# Antibody Fv variants against a DUF551 domain-containing protein

Target, a DUF551 domain-containing protein from Phyllobacteriaceae: MADRKPIASAPTDGSKVTVLWKDGAGVVSESVGQYRDGAWWVYTDSDTQKKVDPTSWRPVSSDDDDDQ

Starting Fv, numbered sequentially along each chain: VH: EVQLVQSGAEVKKPGESLKISCKGSGYTFTDHNIGWVRQMPGKGLEWMGMIYIKESKAYYSEKFKVQVTISADKSISTAYLQWSSLKASDTAMYYCARMAYGLSQELDYWGQGTLVTVSS VL: DIVMTQTPLSLSVTPGQPASISCRSSQSLRVLPRDNLLHWYLQKPGQSPQLLIYEASKRASGVPDRFSGSGSGTDFTLKISRVEAEDVGVYYCMQDLQNPLTFGQGTKVEIK

The two are predicted to dock like this:
Amino acid sequence: MADRKPIASAPTDGSKVTVLWKDGAGVVSESVGQYRDGAWWVYTDSDTQKKVDPTSWRPVSSDDDDDQ
Amino acid sequence: EVQLVQSGAEVKKPGESLKISCKGSGYTFTDHNIGWVRQMPGKGLEWMGMIYIKESKAYYSEKFKVQVTISADKSISTAYLQWSSLKASDTAMYYCARMAYGLSQELDYWGQGTLVTVSS
Amino acid sequence: DIVMTQTPLSLSVTPGQPASISCRSSQSLRVLPRDNLLHWYLQKPGQSPQLLIYEASKRASGVPDRFSGSGSGTDFTLKISRVEAEDVGVYYCMQDLQNPLTFGQGTKVEIK
């Protein structure tokens, strides 16, 4: 929760960031995404993506790589 | 067959303008972004910037931000790199490359390069 | 900017012997549990660069299986199991996690 930033401040140059959005059921979700083609996209795997409407973002954390 | 064909070598004097081109074929041009890479004589590869073709929006490495303009003409499947006033230090090989569609944006196809020589 | 550091910068290899090139990034390139946004290119003498390996370990189309990539996070390796004469050139790693995209300095591979 700390270090989340408003989506308006996110890079729109294709840099990868973690974005947070609510789905149609109101569930908050978080995934790696990027701004591309005028919209925010998240990846469910390297070949599958979906458009989302995120409200906040944070940098991709390097600490996630220490654990499997 | 995906191809990126660049305009021919250029010999210019300092202060002259230049616009070099990169024409994509064998794919839907608006589905992929185009990046520009500089290679100075005897040196490694440097990322200059890219253009999001569908949006016609360019992004630049800070080093090149005010030195070049990246643009495209979707109607002829062509991206451009241009200088308003060349310097001798702009002497280099310039590559365009297609960026893969998706999370990973590897440079999967490269143009043949355009050698730009700027000398007094 | 993410700094990419290659070692060695130059490598002289007897034909048929293995070669190994290291690439280290100044921050983790890992996204999703197994994806790493690290790619390898070969520039043969007088040619444009060509894609060899993408996402750390996937071979591009037409790349022989003697080329393999491995690593995760900040440490990556390109291996050539048996170096052939056509493998000479400069090898570059590149990250695409953050713009600007950045390349390593290059590793020149020669046959001795």

All structures and binding changes were computed by a prediction model, not measured.

## Variant 1: VH p.Tyr52Leu + VH p.Lys54Arg

Two CDR-H2 residues were replaced; their contacts were unknown because the starting Fv could not be placed reliably on the target. Predicted affinity fell. The variant's placement was also uncertain, leaving the loss unexplained.

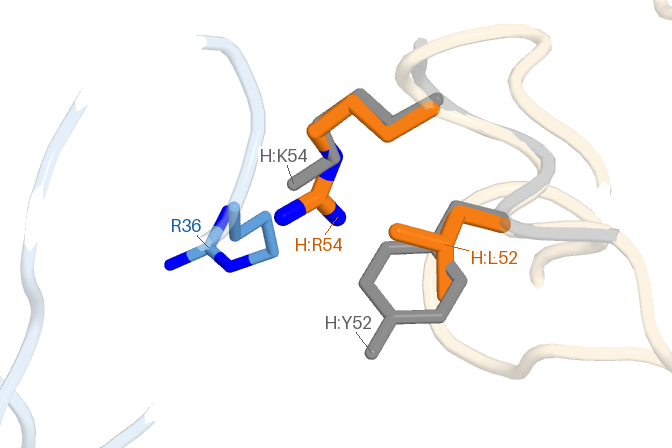
VH p.Tyr52Leu + VH p.Lys54Arg, with the old binder laid onto the new pose, old side chains gray, new ones orange and target Arg36 blue. Here and below, any dashes link polar atoms that lie close in one sampled model; a bond that most other predictions lack is treated as absent in the text.

## Variant 2: VH p.Tyr52Phe

This replacement removed the hydroxyl of VH Tyr52, whose partners were undefined. Predicted affinity was essentially unchanged. No dependable binding mode emerged, and the starting Fv was retained.

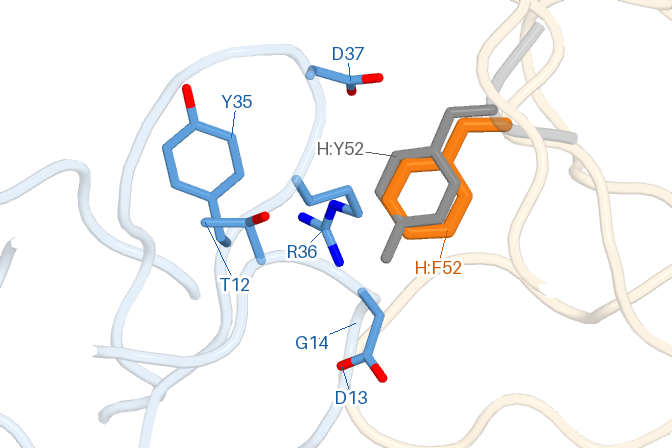
VH p.Tyr52Phe with target Thr12 to Gly14 and Tyr35 to Asp37.

## Variant 3: VH p.Tyr101Phe + VH p.Gly102Thr

In CDR-H3, where no contacts could be assigned, VH Tyr101 lost its hydroxyl and flexible VH Gly102 gained a branched side chain. The pair lowered predicted affinity. The modelled complex was too uncertain to show why.

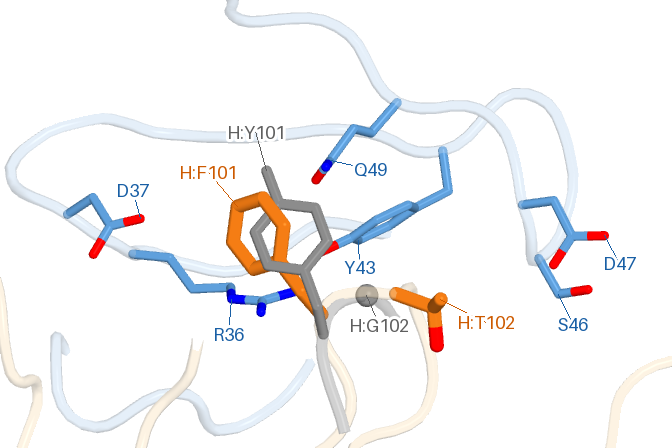
VH p.Tyr101Phe + VH p.Gly102Thr with target residues including Arg36, Tyr43 and Gln49.

## Variant 4: VL p.Ser28Ile + VL p.Arg30Leu

Two polar CDR-L1 residues without known partners became hydrophobic. Predicted affinity dropped. Losing a positive charge may have been unhelpful against this acidic target, but no reliable structure supported that idea.

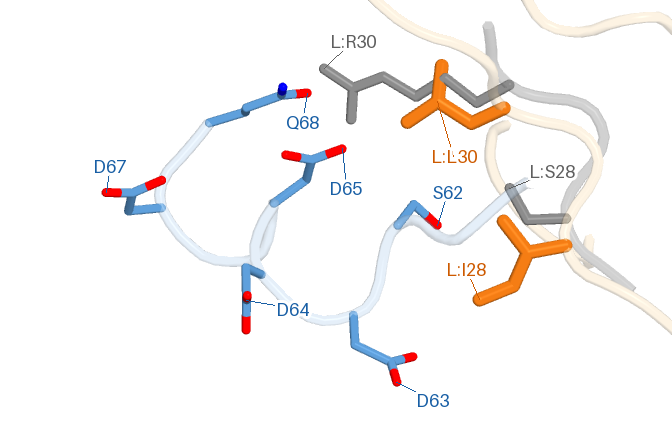
VL p.Ser28Ile + VL p.Arg30Leu with target Ser62 to Asp65, Asp67 and Gln68.

## Variant 5: VH p.Leu103Lys + VL p.Asp96Thr

CDR-H3 gained a positive charge and CDR-L3 lost a negative one, both at positions with undetermined contacts. A fall in predicted affinity followed. Placement remained unresolved, but simply making the Fv more positive appeared insufficient.

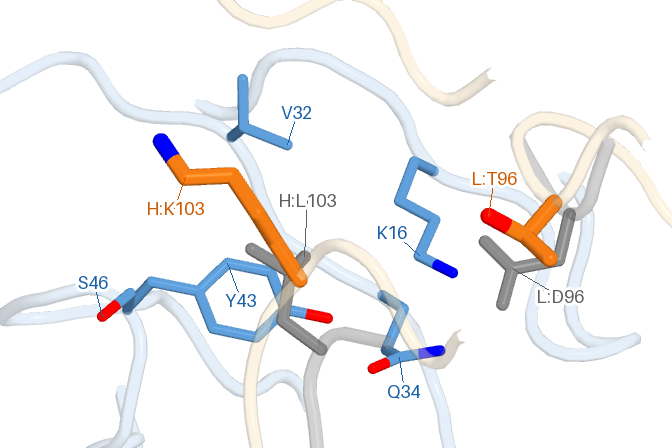
VH p.Leu103Lys + VL p.Asp96Thr with target Lys16, Val32, Gln34, Tyr43 and Ser46.

## Variant 6: VH p.Gly102Arg + VH p.Leu103Asp

Opposite charges replaced neighbouring CDR-H3 residues whose partners were unknown. Predicted affinity fell, with no trustworthy contacts to explain it. The starting Fv remained the best design so far.

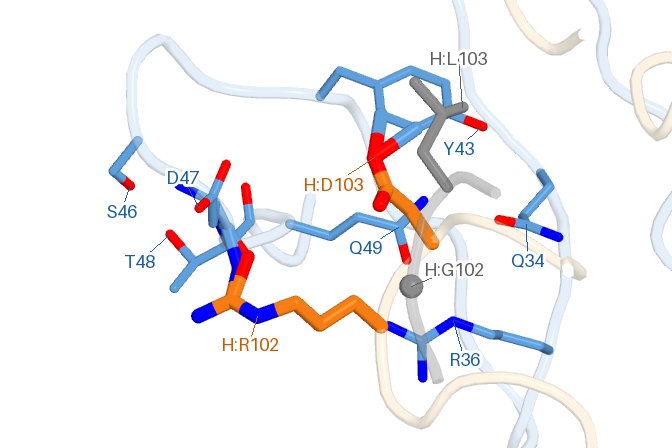
VH p.Gly102Arg + VH p.Leu103Asp with target residues including Gln34, Arg36, Tyr43 and Ser46.

## Variant 7: VL p.Asp35Val

A small hydrophobic side chain replaced VL Asp35, a CDR-L1 residue without assignable contacts. Predicted affinity rose sharply, and this became the best design so far. The Fv now adopted a credible pose, with VL Val35 resting against target Ser46. The original carboxylate may have been costly to bury there, or repelled by nearby target Asp45; valine would avoid both problems.

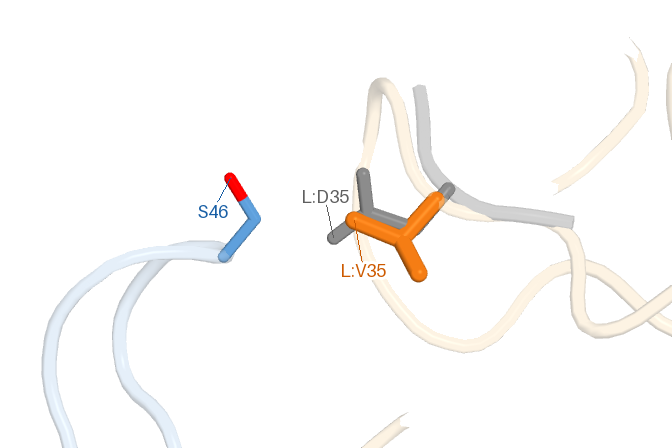
VL p.Asp35Val with target Ser46.

## Variant 8: VH p.Met99Pro

Proline replaced VH Met99, a CDR-H3 residue with no persistent target contact. Relative to variant 7, predicted affinity fell. The proline made no steady contact either, but the salt bridge from VH Lys54 to target Asp37 disappeared, as did the packing of VL Ser28 and Val35 against target Ser62 and Ser46, respectively. An altered loop shape may have shifted the whole Fv.

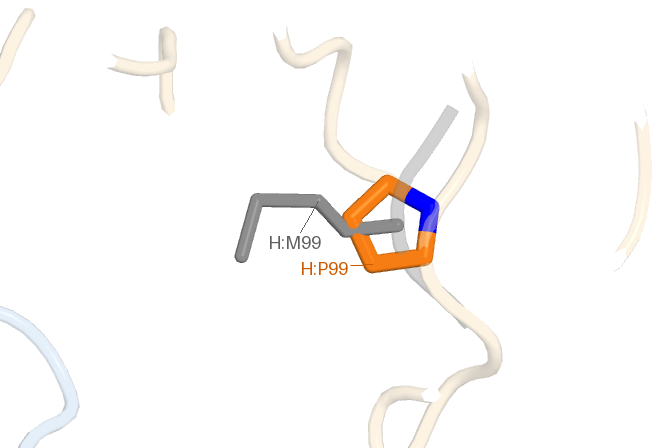
VH p.Met99Pro, with no target residue near enough to draw.

## Variant 9: VH p.Tyr52Phe + VL p.Asn99Thr

VH Tyr52 had hydrogen-bonded to the backbone of target Asp13 and Gly14. VL Asn99, in CDR-L3, had touched target Asp13, bonded to its backbone and used its own backbone to bond to target Ser15. Predicted affinity held level, so variant 7 stayed. VL Thr99 reproduced the asparagine's contacts, while VH Phe52 lay against target Asp13, perhaps offsetting the lost hydrogen bonds through packing.

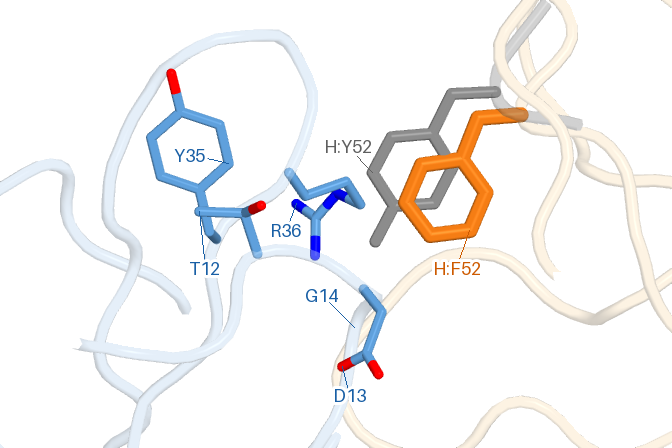
VH p.Tyr52Phe with target Thr12, Asp13, Gly14, Tyr35 and Arg36.

## Variant 10: VH p.Met99Pro + VH p.Glu106Pro

Prolines were placed toward both ends of CDR-H3, where neither original residue had consistently touched the target. Predicted affinity rose, making this the best design so far. Neither proline formed a lasting contact, so direct interactions did not explain the gain. Since VH p.Met99Pro alone had been unfavourable, the second replacement made the difference in that background, possibly by constraining the loop or removing a negative charge. It was not tested alone.

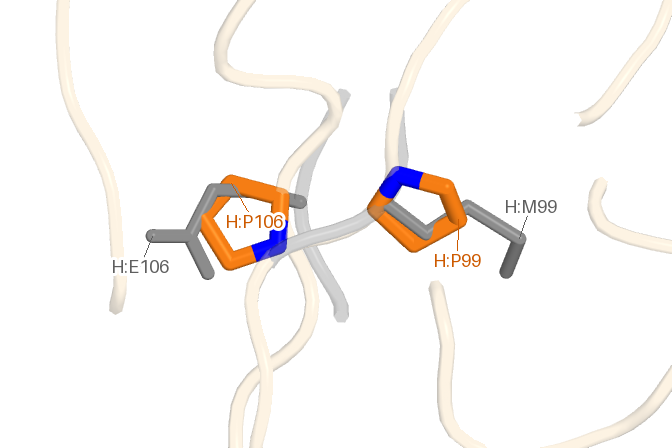
VH p.Met99Pro + VH p.Glu106Pro, with no target residue within drawing distance.

## Variant 11: VL p.Val35Leu + VL p.Leu97Pro

In variant 10, VL Val35 had grazed target Ser46, while VL Leu97 in CDR-L3 had packed against target Val60 and shared a backbone hydrogen bond with target Lys16. Predicted affinity fell steeply.

VL Leu35 packed against target Ser46, and VL Pro97 kept the backbone bond but lost target Val60. Hydrogen bonds from VL Glu55 to target Ser46 and from the VL Asp96 backbone to target Lys16 also vanished, along with VL Asn99 packing against target Asp13. Crowding by leucine, loop distortion by proline, or both could have been responsible.

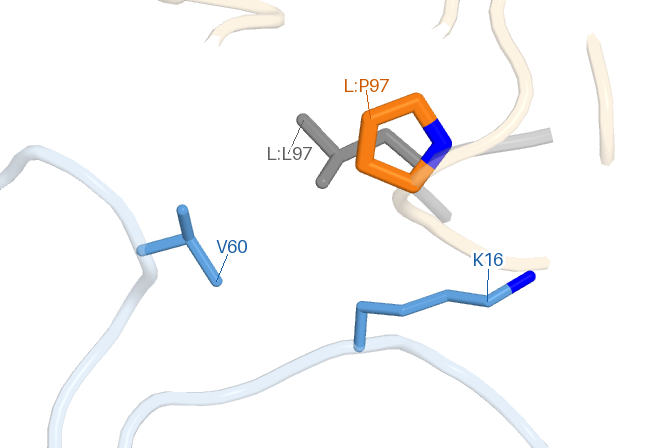
VL p.Leu97Pro with target Lys16 and Val60.

## Variant 12: VL p.Leu32Arg + VL p.Val35Ile

VL Leu32 had nestled against target Val32 and Asp45, with VL Val35 just reaching target Ser46. The result was a large fall in predicted affinity.

VL Arg32 only brushed target Ser31 and Tyr43. VL Ile35 packed against target Ser46, which again lost its bond to VL Glu55. Target Arg36 gained packing from VH Tyr52 but lost its hydrogen bond to VH Tyr101. Arginine probably suited the partly hydrophobic patch poorly, although extra bulk at VL position 35 may also have mattered.

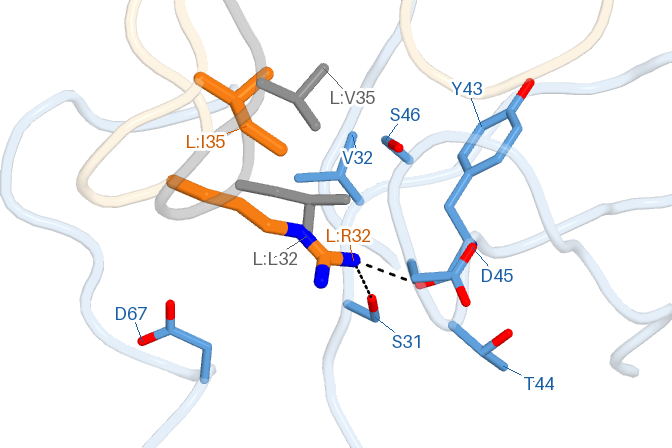
VL p.Leu32Arg + VL p.Val35Ile with target residues including Ser31, Val32, Tyr43, Asp45 and Ser46.

## Variant 13: VH p.Tyr52Ile + VL p.Leu97Phe

VH Tyr52 had lain against target Asp13 and bonded to the backbone there and at target Gly14; VL Leu97 had engaged target Lys16 and Val60. Predicted affinity dropped far below that of variant 10.

VL Phe97 preserved both contacts, and VL Val31 gained one with target Lys16, but VH Ile52 merely skimmed target Thr12. VH Glu55 lost its bond to the target Asp37 backbone, and VH Tyr59 and Leu103 lost packing against target Thr12 and Ser46, respectively. This pattern suggested a need for the ring at VH position 52, though neither replacement was isolated.

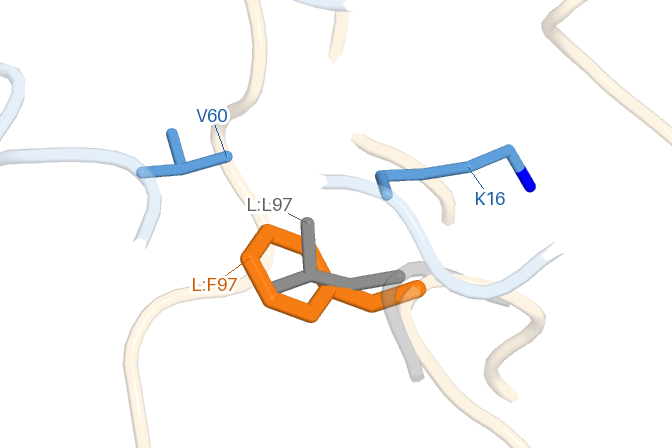
VL p.Leu97Phe with target Lys16 and Val60.

## Variant 14: VH p.Gly102Ala + VL p.Leu97Ala

Alanine replaced both VH Gly102, which had lightly touched target Gln34, Arg36 and Tyr43, and VL Leu97, the partner of target Lys16 and Val60. Predicted affinity fell heavily, and the Fv could no longer be placed reliably. The added methyl may have lacked room, or the shortened VL side chain may have given up useful packing.

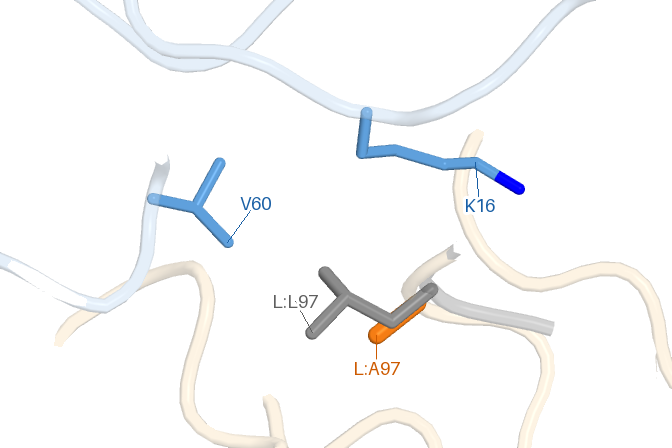
VL p.Leu97Ala with target Lys16 and Val60.

## Variant 15: VH p.Tyr52Phe + VH p.Tyr101Gln

VH Tyr52 had engaged target Asp13 and Gly14, while VH Tyr101 had packed against target Arg36 and hydrogen-bonded to it and to target Asp37. Predicted affinity scarcely moved, and variant 10 was kept.

VH Phe52 retained only the packing against target Asp13, and VH Gln101 hardly reached target Arg36. VL Lys58 gained a hydrogen bond to target Ser46, while VH Leu103 lost packing against target Lys16. The tyrosines' hydrogen bonds seemed dispensable, or were compensated for.

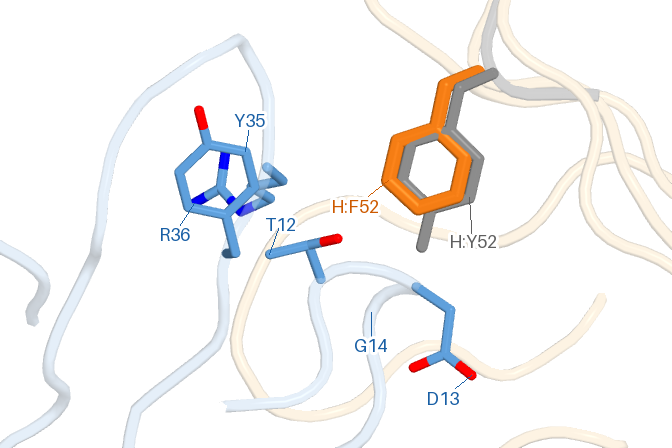
VH p.Tyr52Phe alongside target Thr12 to Gly14, Tyr35 and Arg36.

## Variant 16: VH p.Tyr52Phe + VL p.Leu101Tyr

VH Tyr52, bonded to the backbone of target Asp13 and Gly14, was replaced together with VL Leu101, a CDR-L3 residue lacking stable target contact. Predicted affinity rose, and both replacements were carried forward.

VH Phe52 packed against target Asp13, and VL Tyr101 made slight contact with target Lys16, which lost its hydrogen bond to VH Gln105. Earlier variants containing VH Phe52 had been neutral, hinting that the larger VL side chain helped fill space near the lysine. The gain could nevertheless be assigned only to the pair.

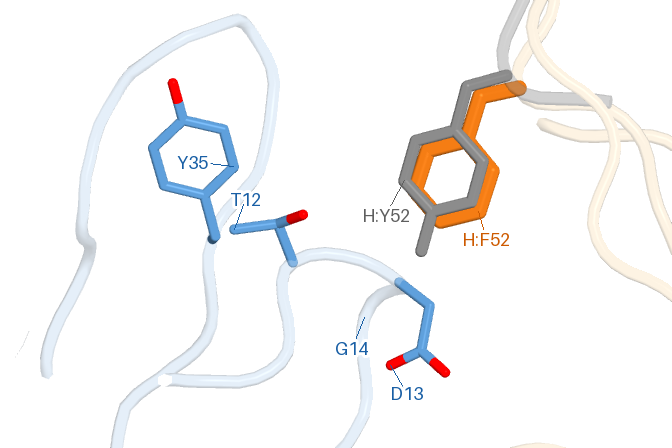
VH p.Tyr52Phe with target Thr12, Asp13, Gly14 and Tyr35.

## Variant 17: VH p.Tyr59Ser + VL p.Gln98Asn

VH Tyr59 in CDR-H2 had bonded to the target Thr12 backbone and covered target Thr12 and Asp13; VL Gln98 in CDR-L3 had grazed target Ser15. Predicted affinity stayed near that of variant 16, and neither replacement was kept.

VH Ser59 touched target Asp13 and bonded to its backbone, while VL Asn98 brushed target Ser15 and Lys16. VH Lys57 took up a bond to the target Thr12 backbone, and VL Asn99 switched its bond from the backbone to the side chain of target Asp13. Target Lys16 exchanged a bond with the VH Leu103 backbone for one with VH Gln105. These rearrangements plausibly cancelled out.

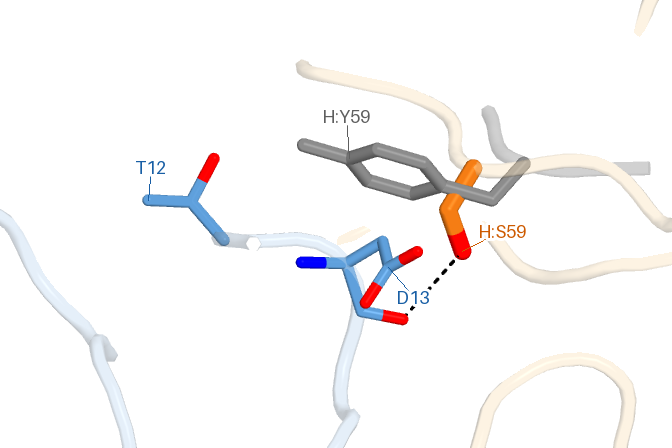
VH p.Tyr59Ser with target Thr12 and Asp13.

## Final design and target preferences

Variant 16 was best overall, with predicted affinity far above the start. It carried VH p.Tyr52Phe + VH p.Met99Pro + VH p.Glu106Pro + VL p.Asp35Val + VL p.Leu101Tyr.

Final Fv: VH: EVQLVQSGAEVKKPGESLKISCKGSGYTFTDHNIGWVRQMPGKGLEWMGMIFIKESKAYYSEKFKVQVTISADKSISTAYLQWSSLKASDTAMYYCARPAYGLSQPLDYWGQGTLVTVSS VL: DIVMTQTPLSLSVTPGQPASISCRSSQSLRVLPRVNLLHWYLQKPGQSPQLLIYEASKRASGVPDRFSGSGSGTDFTLKISRVEAEDVGVYYCMQDLQNPYTFGQGTKVEIK

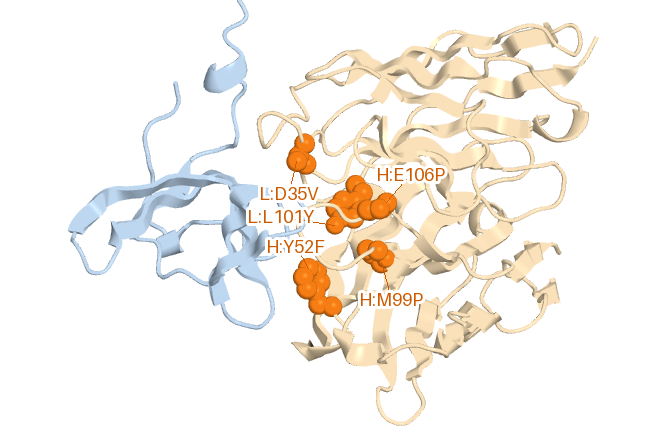
The whole final complex, with the target pale blue, the binder pale orange and side chains differing from the start as orange spheres.

The predictions most clearly favoured valine over aspartate at VL position 35, beside target Ser46. Aliphatic side chains carried much of the modelled interface: VL Val31, VL Leu32 and VH Leu103 gathered around target Val32, both leucines also met target Tyr43, and VL Val31 and Leu97 covered target Val60.

Polar contacts complemented this packing. The backbones of VH Leu103, VL Asp96 and VL Leu97 held target Lys16, VH Gly102 and Gln105 bonded to target Gln34, VL Glu55 bonded to target Ser46, and VH Lys54 formed a salt bridge with target Asp37.

The predictions also favoured an aromatic ring at VH position 52 against target Asp13, best as phenylalanine paired with VL Tyr101, and prolines at VH positions 99 and 106 together rather than at 99 alone. Smaller polar residues were tolerated at VH positions 59 and 101. On the less certain evidence of paired replacements, the predictions favoured keeping VH Gly102 and VL Leu97, and avoiding charge at VH position 103 or VL position 32 and anything bulkier than valine at VL position 35.